# Substitutions in a helical minibinder against ureidoglycolate lyase

Target, ureidoglycolate lyase from Bacillota (possibly a single domain): MRTIKLEPLTVEAFAPFGSFTDVMNPSGPHLCGEFHTFYRDGARHFSDGQLPMGFSPLVVKNHGYRVDSVEYHTHSCEGIMPINDDAVLHVTPAGGAPDTTATKAFLVPKGTIVSLYPGVYHLTPLPRHEAELHALVVLPERAYANDFALVELDEESAFEIEV

Starting binder, 88 residues: NNRVEAAYTNYEFIRGKLGKNSDDPLFKELKKLHRQLKRVVRKYKRAVKRGAPEEEIDALADQMDDLEWQMEQVAFQIYKQMAEEAAQ

Backbone model:
Amino acid sequence: MRTIKLEPLTVEAFAPFGSFTDVMNPSGPHLCGEFHTFYRDGARHFSDGQLPMGFSPLVVKNHGYRVDSVEYHTHSCEGIMPINDDAVLHVTPAGGAPDTTATKAFLVPKGTIVSLYPGVYHLTPLPRHEAELHALVVLPERAYANDFALVELDEESAFEIEV
Amino acid sequence: NNRVEAAYTNYEFIRGKLGKNSDDPLFKELKKLHRQLKRVVRKYKRAVKRGAPEEEIDALADQMDDLEWQMEQVAFQIYKQMAEEAAQ
């Protein structure tokens, strides 16, 4: 069984998997009004369909950091924002069967929205400290039924995240 | 500029997946945009170093933003293509 160390979320490390922006401490290009500052398009969320975007609460119980399956979507990025805790998010590069020798595990701070590219292998984010994680998930409506693929990992490909 | 840095890293990842000599039309377009972005980044750096007028520097920054945006549109199509192939 492979062990993967948790690493900080950085632009350089995350770029092959998607984009992210910190809602509480934003940076980058912005537009200013008298009473507001708008930090434009810090994370970008692609979808090729016409379905409305769903904004779905996700609650994940702490059940450890062993991973034996991964998922992906084909027609949309997936947005994930931890609310009450930092999250442990594992990602495996898009393209071909999942190669978990290239898997990374990121610490996603609460209040940071990530947007994963289509084809990037992942699973539900995991709570870092709390008994359960509350997160916001952004996908087209009914992606869970009509744009969802689950891949089981064999023993050589399965891994555990060391936090 | 975080977006340009991400675009360069994303390009190198895609190049590794498809191969530097890939005939994929999306990759050829991405490669063309990448060359154009590098050229504008060089012009931008030279303009800053010589103390060019703010308007010239801003125009070059706008060109960099536009090229990065175009690269992103192509990259999303490549990621979609890779996901579609994985589903087969």

The target site consists mostly of loops. It includes a helical patch (Val11, Glu12, Ala15, Pro16), a charged stretch running from Arg40 through Arg44 and Phe46 to Asp48, and a region where Tyr72 and Thr74 adjoin the Pro93–Gly96 and Tyr117–Tyr121 loops. The binder faces this surface with helices 1 and 3.

All structures and binding outcomes here are computed predictions, not measurements. Each mutant is made from, and compared with, the best design so far, called the baseline.

## Lys17→Arg

Binder Lys17, in helix 1, hydrogen-bonds to the backbone of target Ala94 and Gly95. Its substitution by arginine appears inconsequential for predicted binding. Arginine keeps these bonds and also rests against Gly95, suggesting that either long donor side chain can serve this loop. Lysine is retained.

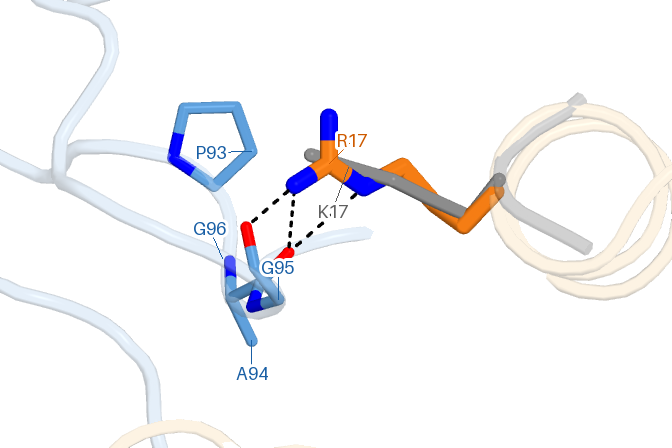
Lys17→Arg beside target Pro93 to Gly96, with the old side chain gray, the new one orange and target residues blue. Here and below, any dashes link polar atoms that lie close in one sampled model; the text follows the consensus of the predictions, so the two can differ.

## Asn2→Gln

Asn2, at the start of binder helix 1, touches target Val11. With glutamine here, the modelled association is on par with the baseline. The longer amide meets the same valine and finds no new partner, which may explain why the extra methylene matters so little.

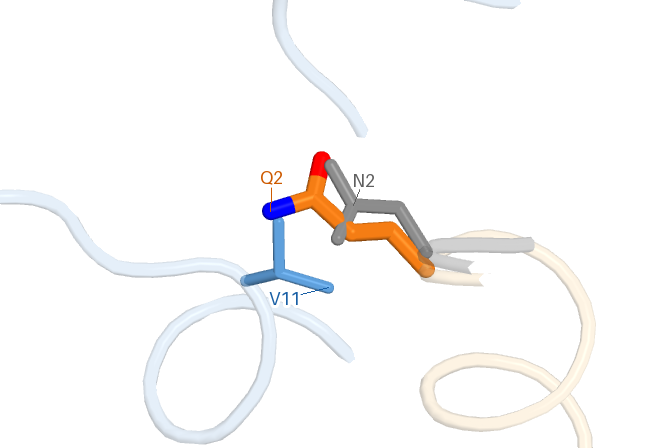
Asn2→Gln beside target Val11.

## Glu5→Tyr/Met82→Phe

Binder Glu5 (helix 1) lies near the like-charged target Glu12, while Met82 (helix 3) covers target Ala94 and Gly95. After both become aromatic, predicted binding is essentially unaltered, and neither substitution is kept.

Tyr5 leans on Glu12, and Phe82 has the same partners as methionine. Binder Lys80 and Ala86 gain contact with target Pro118 and Tyr72, respectively, while binder Glu84 leaves target Thr74. The substitutions could each be neutral or could offset one another.

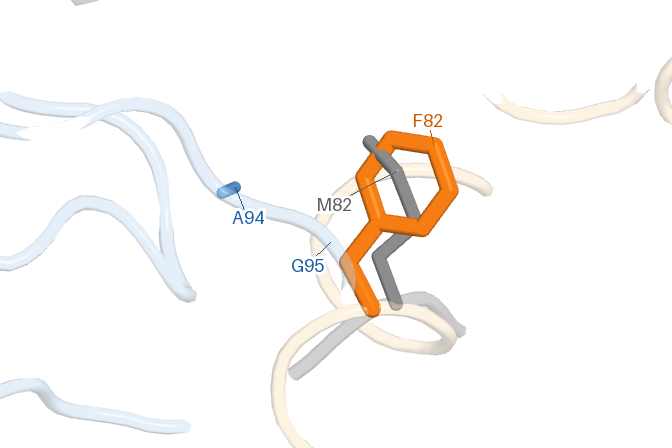
Met82→Phe beside target Ala94 and Gly95.

## Thr9→Ala

Thr9, in binder helix 1, sits against target Ala15 and Pro16. Introduced here, alanine is a neutral change for computed binding. It only grazes target Glu12 and Ala15, so the contact made by the partly polar threonine seems to contribute little overall. The baseline keeps threonine.

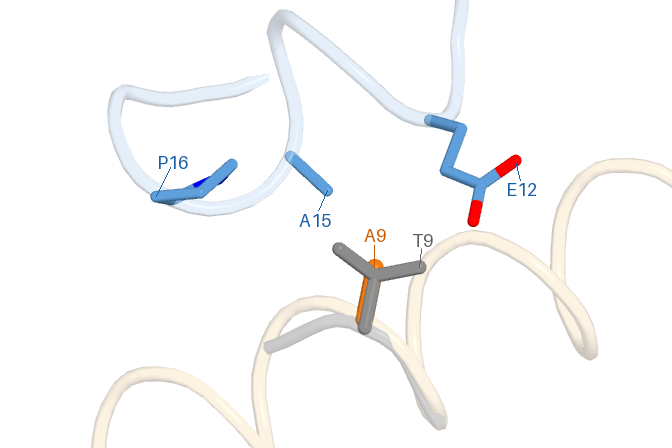
Thr9→Ala with target Glu12, Ala15 and Pro16.

## Met82→Trp/Ala83→Ile

In binder helix 3, Met82 contacts target Ala94 and Gly95, and Ala83 nestles among target Tyr72, Thr74 and Pro118. Enlarging both appears highly detrimental to predicted binding, and the mutant is dropped.

The complex cannot be modelled reliably, so there are no new contacts to interpret. Crowding by a β-branched residue at position 83 is plausible, but the bulky tryptophan could also be responsible.

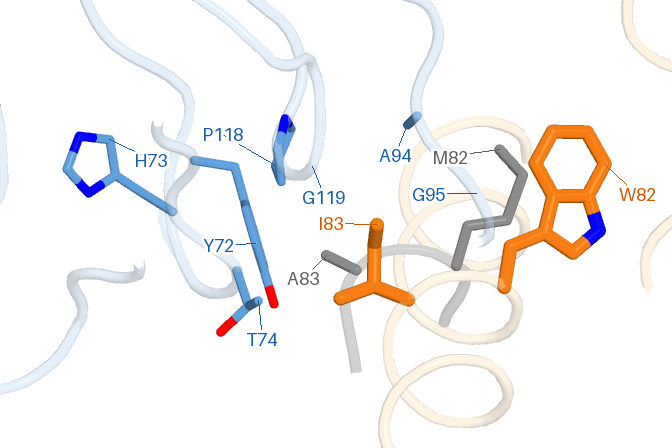
Met82→Trp/Ala83→Ile with target Tyr72, Thr74, Ala94, Gly95 and Pro118.

## Arg3→Asn

Binder Arg3, in helix 1, hydrogen-bonds to the backbone of target Arg40 and Asp41, but brings its positive charge close to target Arg40 and Arg44. For the asparagine mutant, predicted association matches the baseline.

Asn3 merely brushes Arg44, and binder Met82 loses contact with target Ala94. Relief of charge repulsion may compensate for the missing hydrogen bonds. Arginine stays.

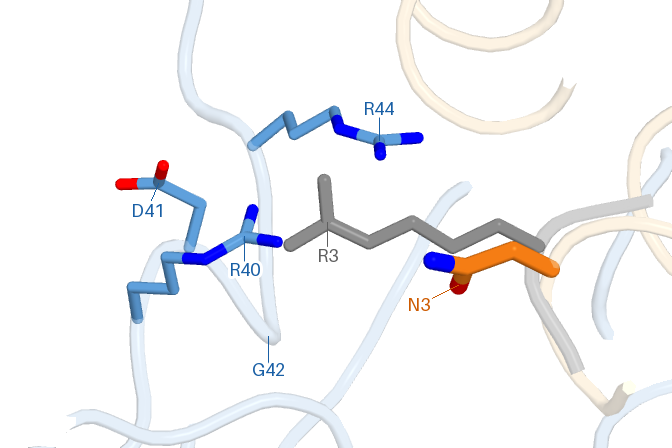
Arg3→Asn near target Arg40, Asp41, Gly42 and Arg44.

## Thr9→Val

This substitution exchanges the hydroxyl of binder Thr9, which lies over target Ala15 and Pro16, for a methyl group. Following the change, predicted binding is enhanced, and the mutant becomes the baseline.

Val9 keeps both partners and also reaches target Glu12, while binder Tyr79 gains packing against Pro16. A fully nonpolar side chain of threonine's shape probably suits the alanine and proline surface better. Since alanine brings no gain, removing the hydroxyl seems useful only if the space remains filled.

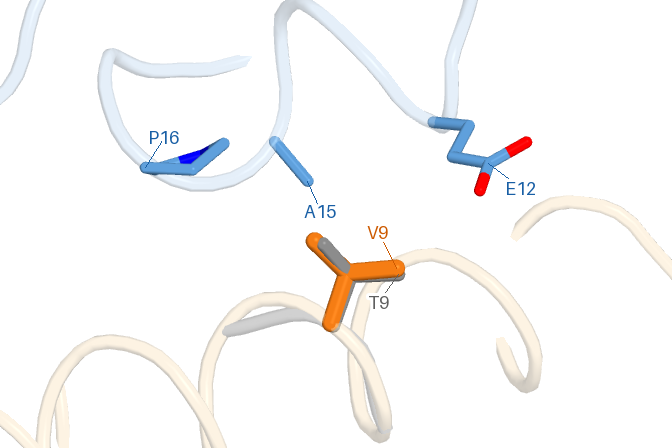
Thr9→Val with target Glu12, Ala15 and Pro16.

## Phe13→Ile

Phe13, in binder helix 1, spans target Pro16 and Pro93. Isoleucine at this position is a major setback for predicted binding and is not kept. No dependable bound arrangement emerges. Aromatic rings stack well against proline, and the shorter, branched isoleucine presumably cannot bridge these parts of the site in the same way.

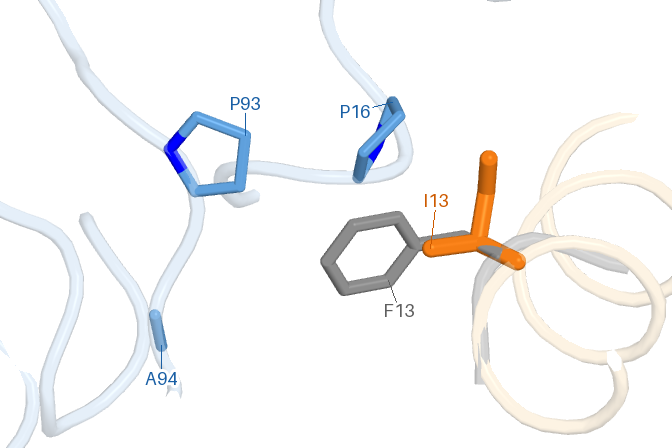
Phe13→Ile with target Pro16, Pro93 and Ala94.

## Ala86→Gln

Near the end of binder helix 3, Ala86 makes only marginal contact with target Tyr72, Gly96 and Tyr121. Glutamine here appears beneficial to predicted binding and joins Val9 in the baseline.

Gln86 fits among target Tyr72, Gly95, Gly96, Gly119 and Tyr121. It hydrogen-bonds to the main chain of Gly95 and Gly119 and to Tyr121, and forms a backbone hydrogen bond with Tyr72. Glycines leave their backbone accessible, so a long amide probably both fills the space and satisfies its polar groups. This apparently outweighs the loss of packing between binder Tyr79 and target Pro16.

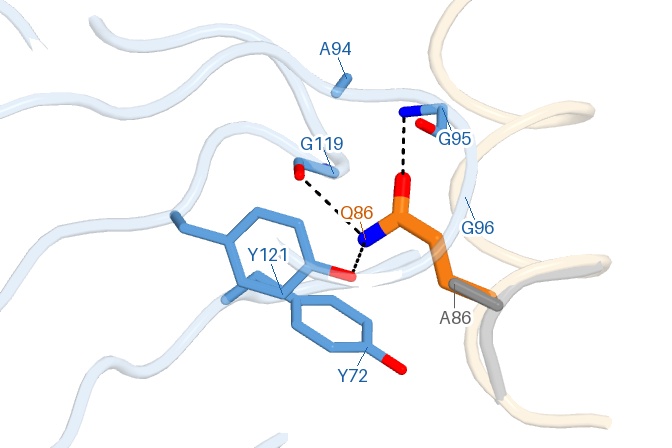
Ala86→Gln among target Tyr72, Gly95, Gly96, Gly119 and Tyr121.

## Asn10→Leu

Binder Asn10, in helix 1, hydrogen-bonds to the backbone of target Ala15. For the binder carrying leucine, computed association is level with the baseline, which stays unchanged.

Leu10 gives up that bond and lies against target Tyr117, which loses its hydrogen bond to binder Glu72. Binder Tyr79 also meets target Val120. The exchange of polar for nonpolar contacts seems roughly even.

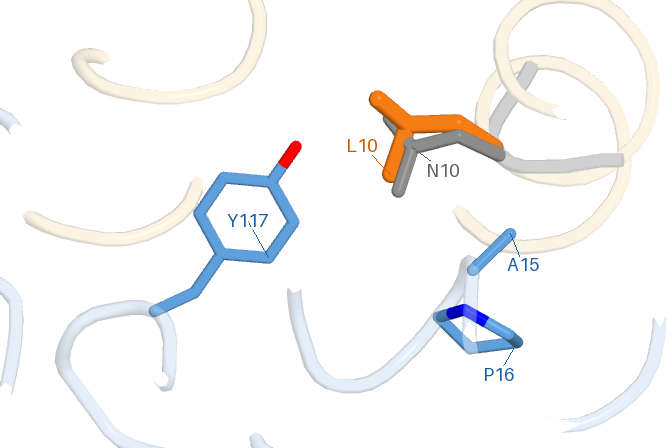
Asn10→Leu with target Ala15, Pro16 and Tyr117.

## Asp65→His

Asp65, in binder helix 3, forms a salt bridge with target Arg40. After substitution by histidine, expected binding is about the same, and aspartate is retained.

His65 loses the bridge and only skims target Arg44. Binder Arg3 no longer bonds to Arg40, nor Gln86 to target Tyr72, while binder Trp69, Phe76 and Ala83 gain contacts with target Arg44, Asp48 and Tyr72, respectively. The bridge may be dispensable, or these shifts may compensate for it.

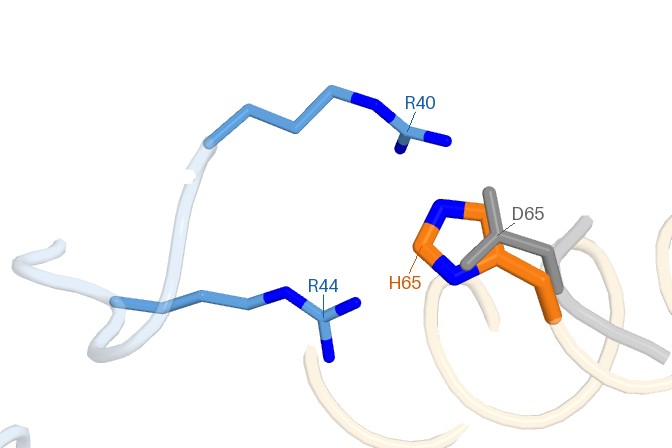
Asp65→His near target Arg40 and Arg44.

## Ala6→Arg

Ala6, in binder helix 1, scarcely reaches target Val11 and Ala15. Arginine here is a neutral change for predicted binding and is not carried forward.

Arg6 contacts target Ala15 and Ser19 but approaches the positive charge of target Arg44, which may cancel the value of the added packing. Binder Phe76 also trades target Cys77 for Asp48.

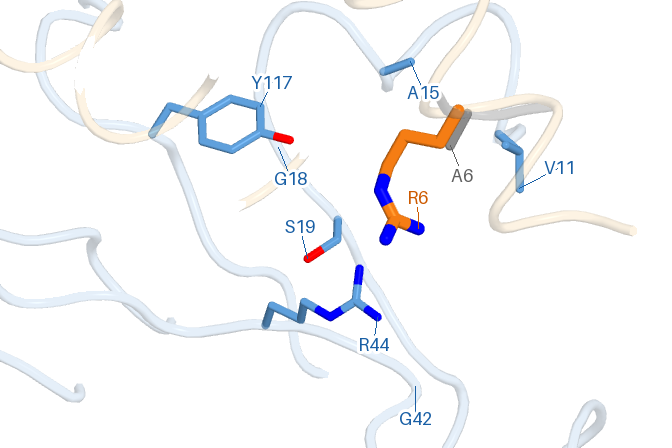
Ala6→Arg with target Val11, Ala15, Ser19 and Arg44.

## Glu5→Arg

In the current baseline, binder Glu5 touches target Val11 and remains close to the negative target Glu12. Reversing its charge with arginine appears inconsequential for modelled binding, so glutamate stays.

Arg5 lies along Glu12 and forms a salt bridge with it, while binder Gln73 loses contact with target Phe46. Turning repulsion into attraction is evidently insufficient here, perhaps because water competes for the charged groups.

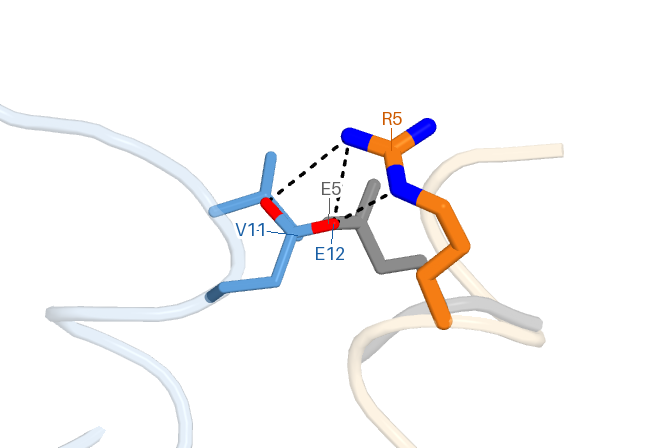
Glu5→Arg beside target Val11 and Glu12.

## Glu5→Ile/Asn10→Leu

Two polar residues of binder helix 1 become aliphatic: Glu5, beside target Val11 and Glu12, and Asn10, bonded to the backbone of target Ala15. Predicted association is favored over the baseline, and both substitutions are carried forward.

Ile5 rests on target Glu12 and Leu10 on target Tyr117. As with Leu10 alone, binder Tyr79 gains target Val120 and binder Glu72 loses its bond to Tyr117. Because Leu10 alone is neutral, the gain seems to require Ile5, either independently or together with leucine; Ile5 is not tested separately. Charge removal is an incomplete explanation, since the Tyr5 and Arg5 mutants show no gain. One possibility is that Ile5, Val9 and Leu10 form a continuous nonpolar face on the helix.

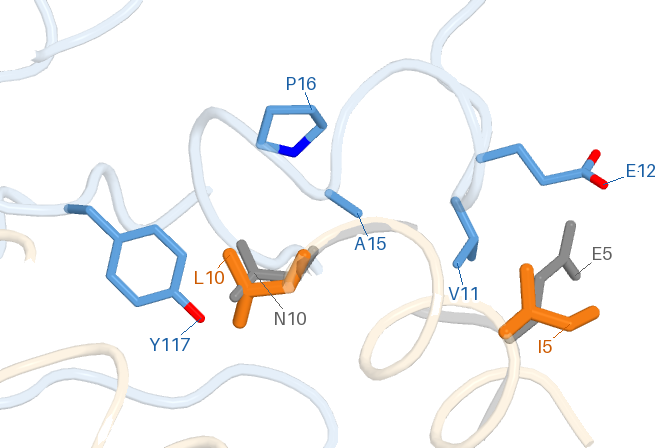
Glu5→Ile/Asn10→Leu with target Val11, Glu12, Ala15, Pro16 and Tyr117.

## Glu72→Ser

Binder Glu72, in helix 3, contacts target Arg44 and Phe46 and forms a salt bridge with the arginine. Following substitution by serine, computed binding is effectively unaltered, and the baseline stands.

Ser72 still touches Arg44 but loses the bridge and the Phe46 contact. Binder Glu68 also pairs with Arg44, which may make the acid at position 72 redundant.

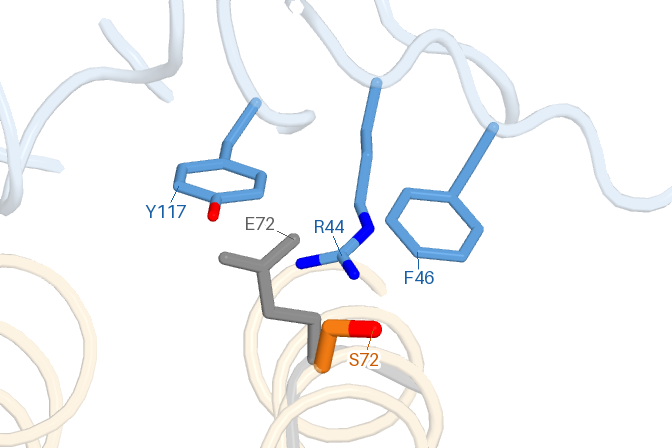
Glu72→Ser with target Arg44, Phe46 and Tyr117.

## Asp65→Glu

This substitution lengthens binder Asp65, the salt-bridge partner of target Arg40, by one methylene. It is a neutral change for predicted binding and is not adopted. Glu65 preserves the bridge. Together with the histidine mutant, this suggests a position tolerant of changes in both length and charge.

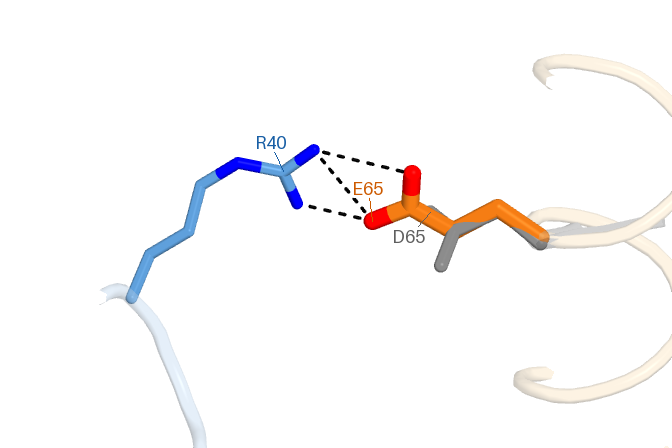
Asp65→Glu beside target Arg40.

## Ala83→Gln

Ala83, in binder helix 3, now sits against target Thr74 and Pro118. Glutamine here appears strongly detrimental to predicted binding, and alanine is retained.

Gln83 instead contacts target Tyr72 and Gly119 and hydrogen-bonds to target Tyr121 and the Gly95 backbone. All are already partners of binder Gln86, which loses its backbone bond with Tyr72. Binder Glu84 also separates from Thr74. The larger residue probably intrudes on the space used by Gln86 and disturbs the seating of the helix, so its new hydrogen bonds bring no net benefit. A size limit at position 83 would also fit the Met82→Trp/Ala83→Ile result.

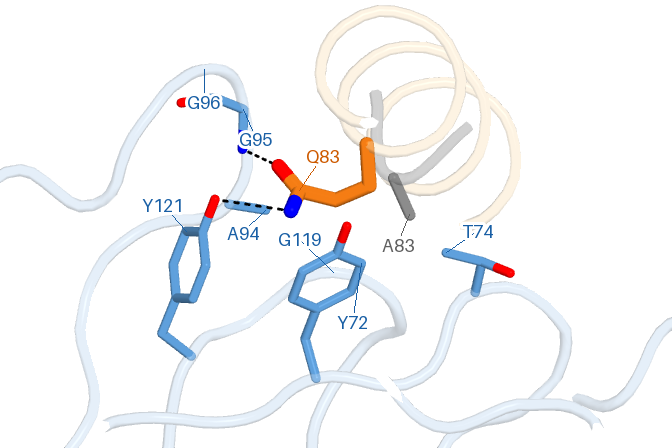
Ala83→Gln among target Tyr72, Thr74, Gly95, Gly119 and Tyr121.

## Glu5→Ile/Thr9→Val/Asn10→Leu/Ala86→Gln

The best design overall carries these four substitutions. Its predicted binding is far better than that of the starting binder, and its interface is modelled with confidence.

Final binder: NNRVIAAYVLYEFIRGKLGKNSDDPLFKELKKLHRQLKRVVRKYKRAVKRGAPEEEIDALADQMDDLEWQMEQVAFQIYKQMAEEQAQ

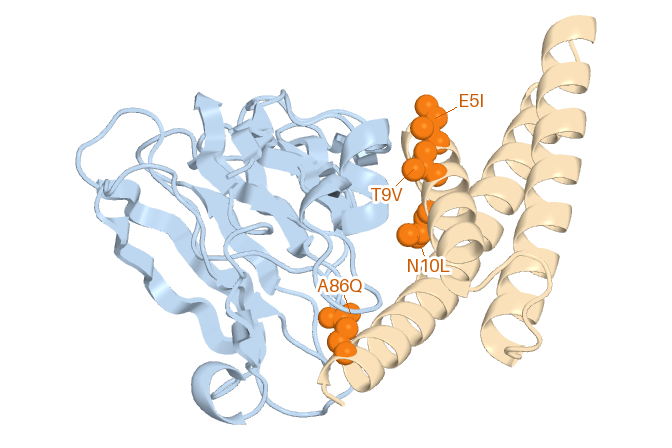
The final complex, with the target pale blue, the binder pale orange and side chains that differ from the start as orange spheres.

## What the target favors in a binder

On binder helix 1, the predictions favor nonpolar side chains facing target Glu12, Ala15, Pro16 and Tyr117: valine at position 9, and isoleucine at 5 together with leucine at 10. They also favor keeping the aromatic Phe13 between target Pro16 and Pro93. On helix 3, they favor a small residue at 83 and glutamine at 86, whose amide reaches the backbone of target Gly95 and Gly119 as well as Tyr121. Binder Phe76, Tyr79 and the salt-bridging Glu68 and Lys80 also line the modelled interface, although their importance is untested.

The substitutions tried at binder positions 2, 3, 6, 17, 65 and 72 make little predicted difference, and no individually added or removed salt bridge shifts the outcome. The changes to avoid, according to the predictions, are replacing the ring of Phe13 with a branched aliphatic side chain and enlarging Ala83, whether to glutamine alone or to isoleucine alongside Trp82.